Scientist: The target is a GYD domain-containing protein from Pseudomonadota: MSYVTVSNWNLESWDDSMLGIAQDKFVPMIQALGATTVSMVRTGDLSMMVVTHYPDGETAKIAAEKISEIRSEAAAEFSMSLVSVQAGEVLASG

The starting binder is a nanobody, numbered sequentially along its chain: QVQLQESGGGLVQAGGSLRLSCAASGNLAGIGAVGWYRQAPGKEREFVAAIFRGGSTDYADSVKGRFTISRDNAKNTVYLQMNSLKPEDTAVYYCASLSMKYWGQGTQVTVSS

How does it sit?

Colleague: Against a helical surface. Binder framework residues Y37, F47 and W103 cover target D24, K25, P28, M29 and A32. In CDR2, F52 lies against target M29, E69 and I70, while D58 forms a salt bridge with target K66. CDR3 hydrogen-bonds to target K25 through its backbone, and its L98 rests on target F26 and E73. All structures and outcomes here are computed, with no measured affinities behind them.

Scientist: Each step is compared with the best design so far, the reference. Would S56R+D58N+L98F set the binder back?

Colleague: Yes, predicted binding worsens sharply, and no reliable pose emerges. The mutations remove the charge that paired with target K66, enlarge the residue against target F26, and add a long cation to CDR2. Their effects can't be separated.

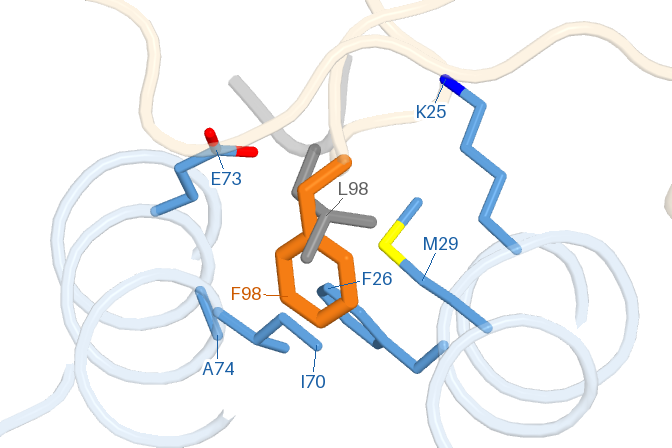
L98F overlaid on the earlier pose near target F26 and E73, with the old side chain gray, the new one orange and target residues blue. These views use one predicted model apiece and draw its polar contacts as dashes; the description keeps to bonds found in a majority of the models.

Scientist: Does G32K+D58S+L98D increase binding, decrease it or leave it unchanged?

Colleague: A large decrease is predicted, again without a trustworthy pose. Binder G32 in CDR1 only grazed target E73. An aspartate at 98 beside target F26 and the acidic E73 seems unfavorable, but either other mutation could contribute.

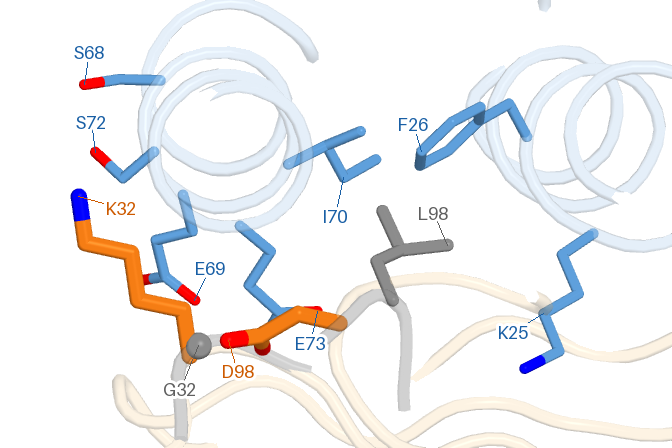
L98D and G32K overlaid on the earlier pose near target F26, E69 and E73.

Scientist: What happens with F52M+S97I+L98T?

Colleague: Predicted binding deteriorates greatly, and the placement is uncertain. Binder F52 and L98 both supplied nonpolar contact, and S97's backbone bonded to target K25. No single mutation can be blamed.

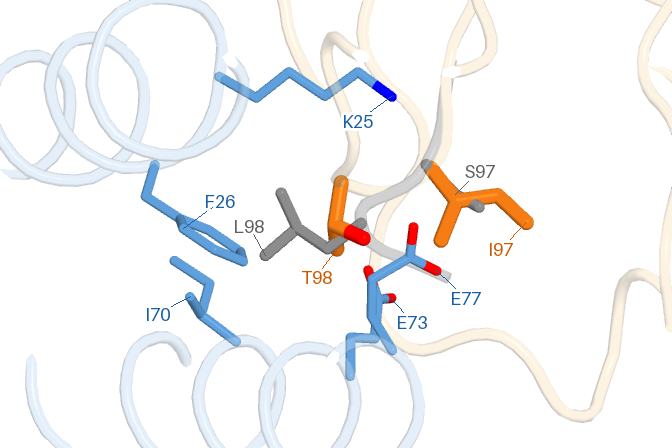
L98T and S97I overlaid on the earlier pose near target K25, F26 and E73.

Scientist: Is S56A alone an improvement or a regression?

Colleague: A large predicted regression, with no dependable pose. This CDR2 serine has no consistent target contact in the starting design, so the contacts don't explain it.

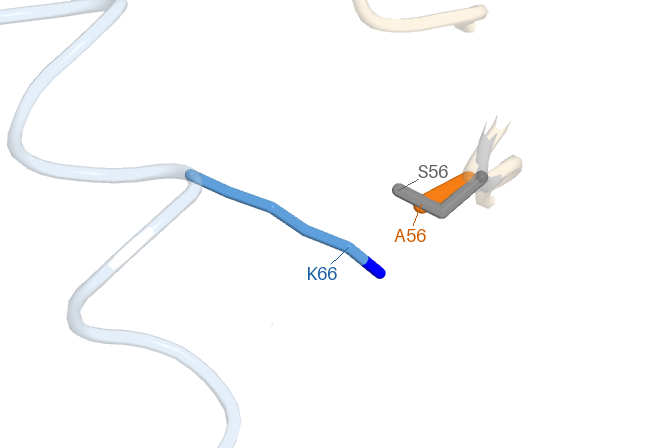
S56A overlaid on the earlier pose near target K66.

Scientist: Would D58I bind less well than the reference?

Colleague: No, it is predicted to bind far better, and becomes the reference. The salt bridge to target K66 gives way to packing against target M29, L33, I70 and K66 itself. Binder Y102 also gains a backbone hydrogen bond to target K25. An exposed salt bridge often contributes little because water competes for both charges, so covering this nonpolar patch is probably worth more.

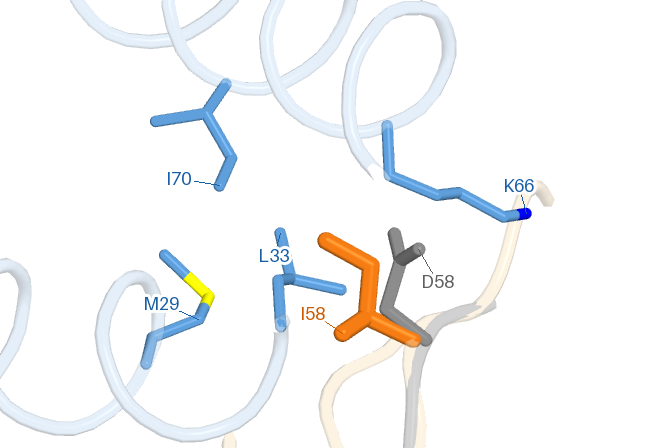
D58I near target M29, L33, K66 and I70, with the old binder overlaid on the new pose.

Scientist: Would adding L98A be a move backward?

Colleague: Yes, modelled binding worsens. The reference's leucine touches target F26 and M29; alanine keeps F26 and meets E77 but loses M29. Binder R53 also loses its salt bridge to target E77, and S97 its backbone bond to K25. Alanine is probably too small for this space.

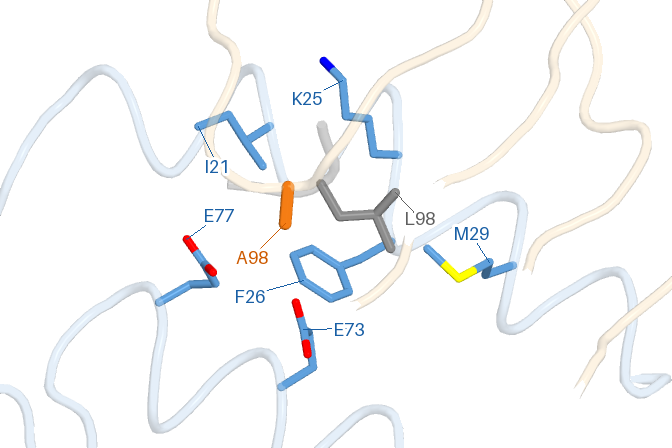
L98A near target F26, M29 and E77.

Scientist: How would you classify I58L?

Colleague: Essentially unchanged in the prediction, so I58 stays. Leucine keeps target M29, L33 and K66 but not I70. Binder R53 gains bonds to target E73, while S97 and Y102 lose theirs to K25. Nonpolar bulk seems to matter more here than exact branching.

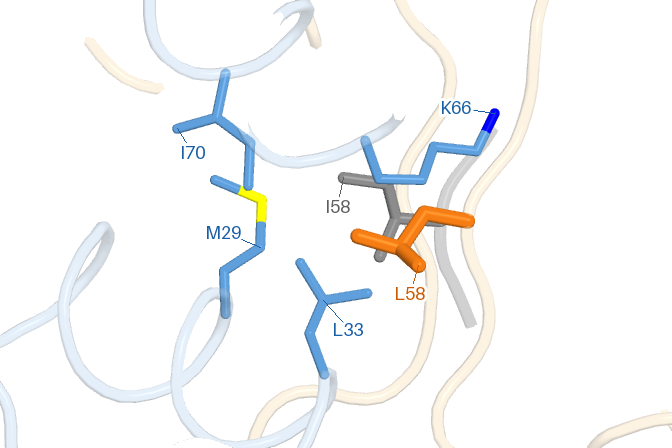
I58L near target M29, L33, K66 and I70.

Scientist: What does L98N do to binding?

Colleague: It is expected to deteriorate severely, and no convincing pose remains. Asparagine is near leucine in size, but its amide needs hydrogen-bond partners, which the nonpolar side chains of target F26 and M29 would poorly supply.

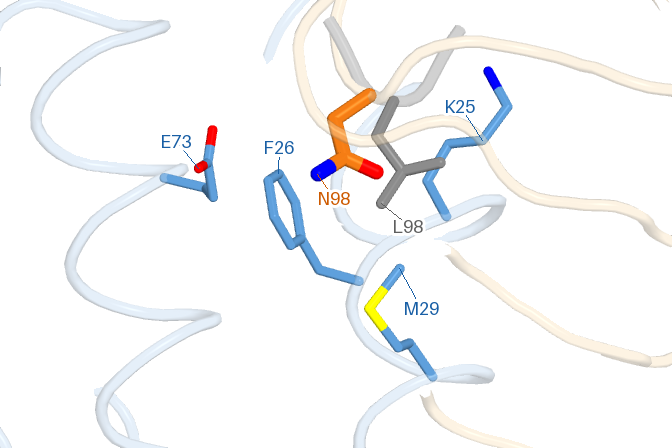
L98N near target K25, F26, M29 and E73.

Scientist: Is S56N a gain or a loss?

Colleague: Neither; it is predicted to perform on par, and the serine stays. In the current reference, binder S56 hydrogen-bonds to target E69, and asparagine does likewise. A donor may be useful here, though that bond wasn't established when alanine was tried.

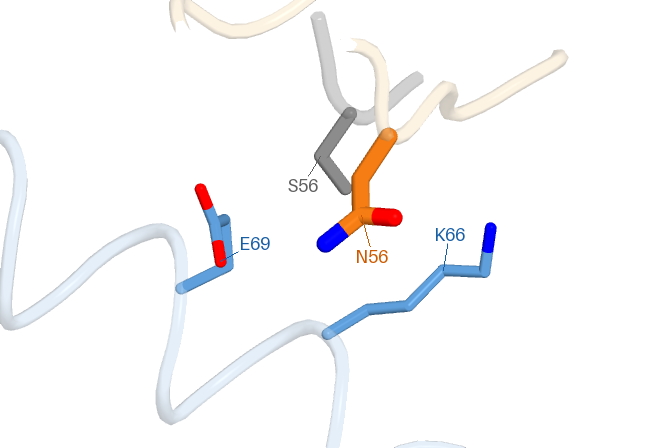
S56N near target K66 and E69.

Scientist: Would T57S weaken binding?

Colleague: No, it should bind about as well, and isn't carried forward. This CDR2 residue bonds to target K66 through its backbone, which serine preserves. Binder A96 loses contact with target K25 at no evident cost.

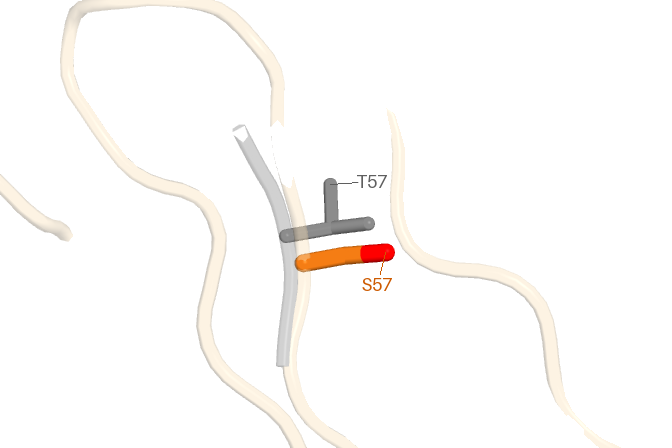
T57S, with no target residue close enough to be drawn.

Scientist: Would F52L be a setback?

Colleague: No, a predicted advance, and it becomes the reference. Phenylalanine lay against target I70 and E73; leucine contacts E69 instead. Neighboring binder R53 gains a backbone hydrogen bond and a salt bridge to target E73, although I58 loses target K66, and S97 and Y102 lose their bonds to K25. The smaller side chain may let CDR2 settle differently, but I58L brought similar R53 contacts without a gain, so they aren't the whole explanation.

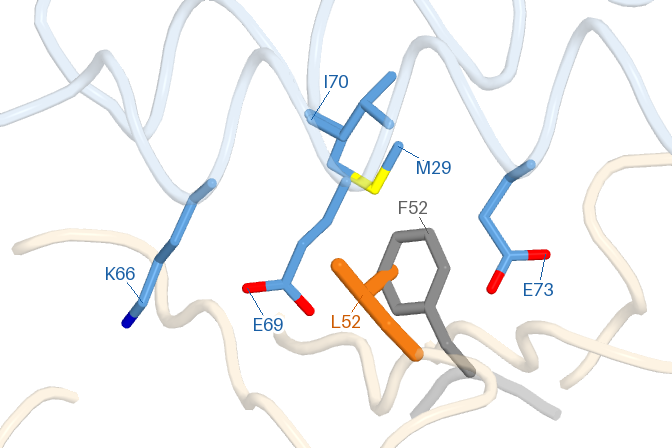
F52L near target E69, I70 and E73.

Scientist: Is binding higher, lower or level with L98G?

Colleague: Lower, by prediction. Glycine only brushes target I21, F26 and E77, where leucine sat against F26 and M29. Binder R53 and S99 also lose their interactions with target E77. As with alanine, A50 picks up target M29, which apparently doesn't make up for the missing leucine.

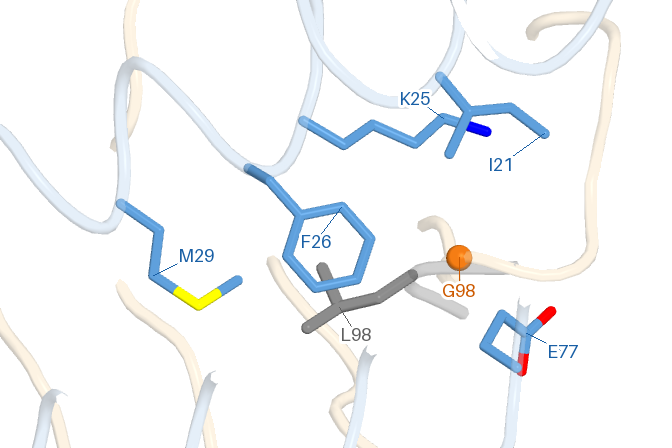
L98G near target I21, F26, M29 and E77.

Scientist: What happens when the binder carries G54S?

Colleague: Binding probably stays level in the model, so the glycine remains. It had no lasting contact, and serine adds a hydrogen bond from CDR2 to target E69. That bond may simply replace one with water.

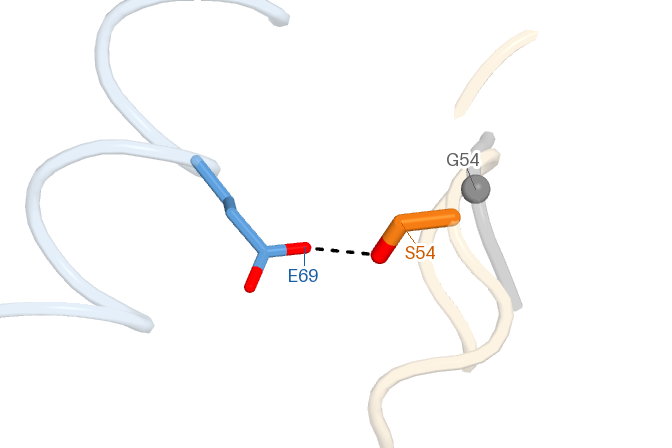
G54S near target E69.

Scientist: Is R53H an improvement or a regression?

Colleague: A predicted regression. Histidine keeps the backbone bond to target E73 but loses arginine's salt bridges to E73 and E77, and restored bonds from binder S97 and Y102 to target K25 don't compensate. Shorter and mostly neutral, histidine probably suits this acidic patch less well.

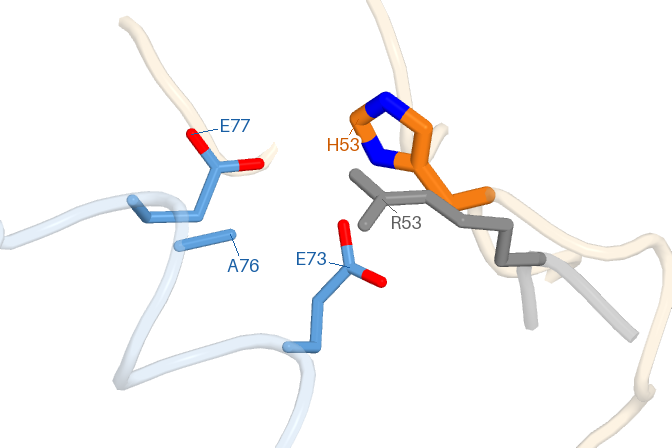
R53H near target E73, A76 and E77.

Scientist: Would S97G bind less well?

Colleague: No, about as well by prediction, and the serine is retained. Either residue makes only glancing contact with target K25, suggesting this CDR3 side chain contributes little. Binder K101 loses target S17 without a clear penalty.

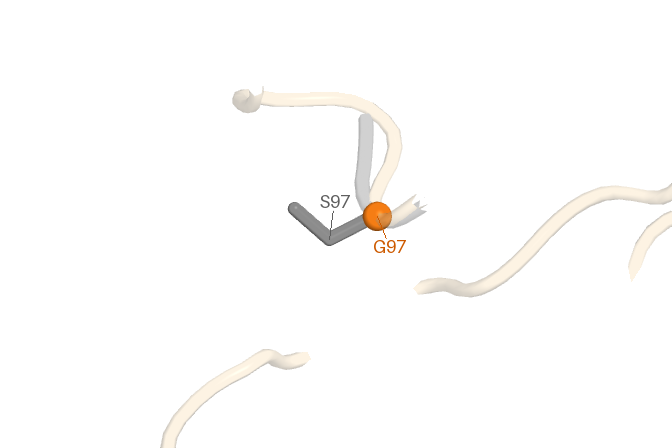
S97G, with no target residue close enough to be drawn.

Scientist: Would A33I+S99T+M100S take the binder backward?

Colleague: No, predicted binding improves, and this becomes the reference. In CDR1, I33 keeps alanine's packing and backbone bond with target E73 and also reaches M29. In CDR3, T99 still rests on target E77 but loses serine's hydrogen bond, while S100 keeps the backbone bond to target K25. Binder A50 gains target M29, S97 and Y102 regain their bonds to K25, and R53 loses its salt bridge to E73. Better coverage of M29 is a plausible cause, but no mutation is isolated.

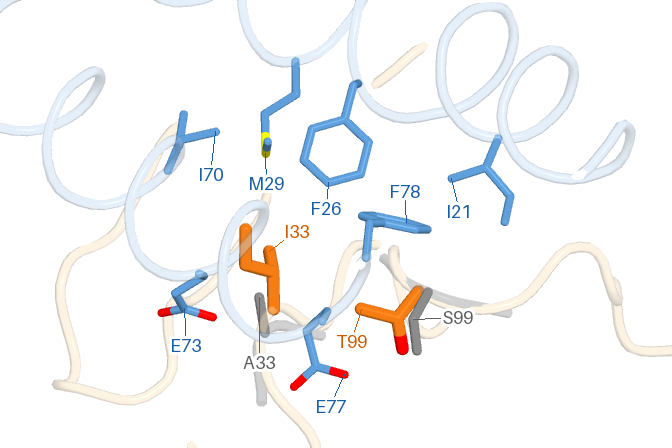
A33I and S99T near target M29, E73 and E77.

Scientist: Which design is best overall?

Colleague: The one carrying A33I+F52L+D58I+S99T+M100S, predicted to bind far better than the start, with a confidently modelled interface: QVQLQESGGGLVQAGGSLRLSCAASGNLAGIGIVGWYRQAPGKEREFVAAILRGGSTIYADSVKGRFTISRDNAKNTVYLQMNSLKPEDTAVYYCASLTSKYWGQGTQVTVSS

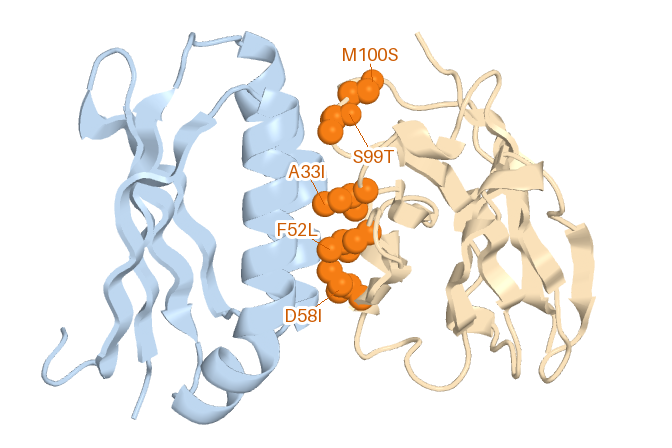
The whole final complex, target pale blue and binder pale orange, with side chains that differ from the start as orange spheres.

Scientist: So what does this target want from a binder?

Colleague: The predictions favor nonpolar coverage of target F26, M29 and L33. That means leucine at binder 98, isoleucine or leucine at 58, and leucine over phenylalanine at 52. I33, F47 and A50 also surround target M29, though their separate contributions are untested.

At the acidic edge, they favor arginine at binder 53 toward target E77, and serine or asparagine at 56 toward E69. Target K25 is held by binder Y37, W103 and the CDR3 backbone, while the small swaps at 54, 57 and 97 make little difference.

The choices to avoid, on these predictions, are a tiny or polar residue at binder 98, aspartate at 58, histidine at 53 and, at least in the starting design, alanine at 56.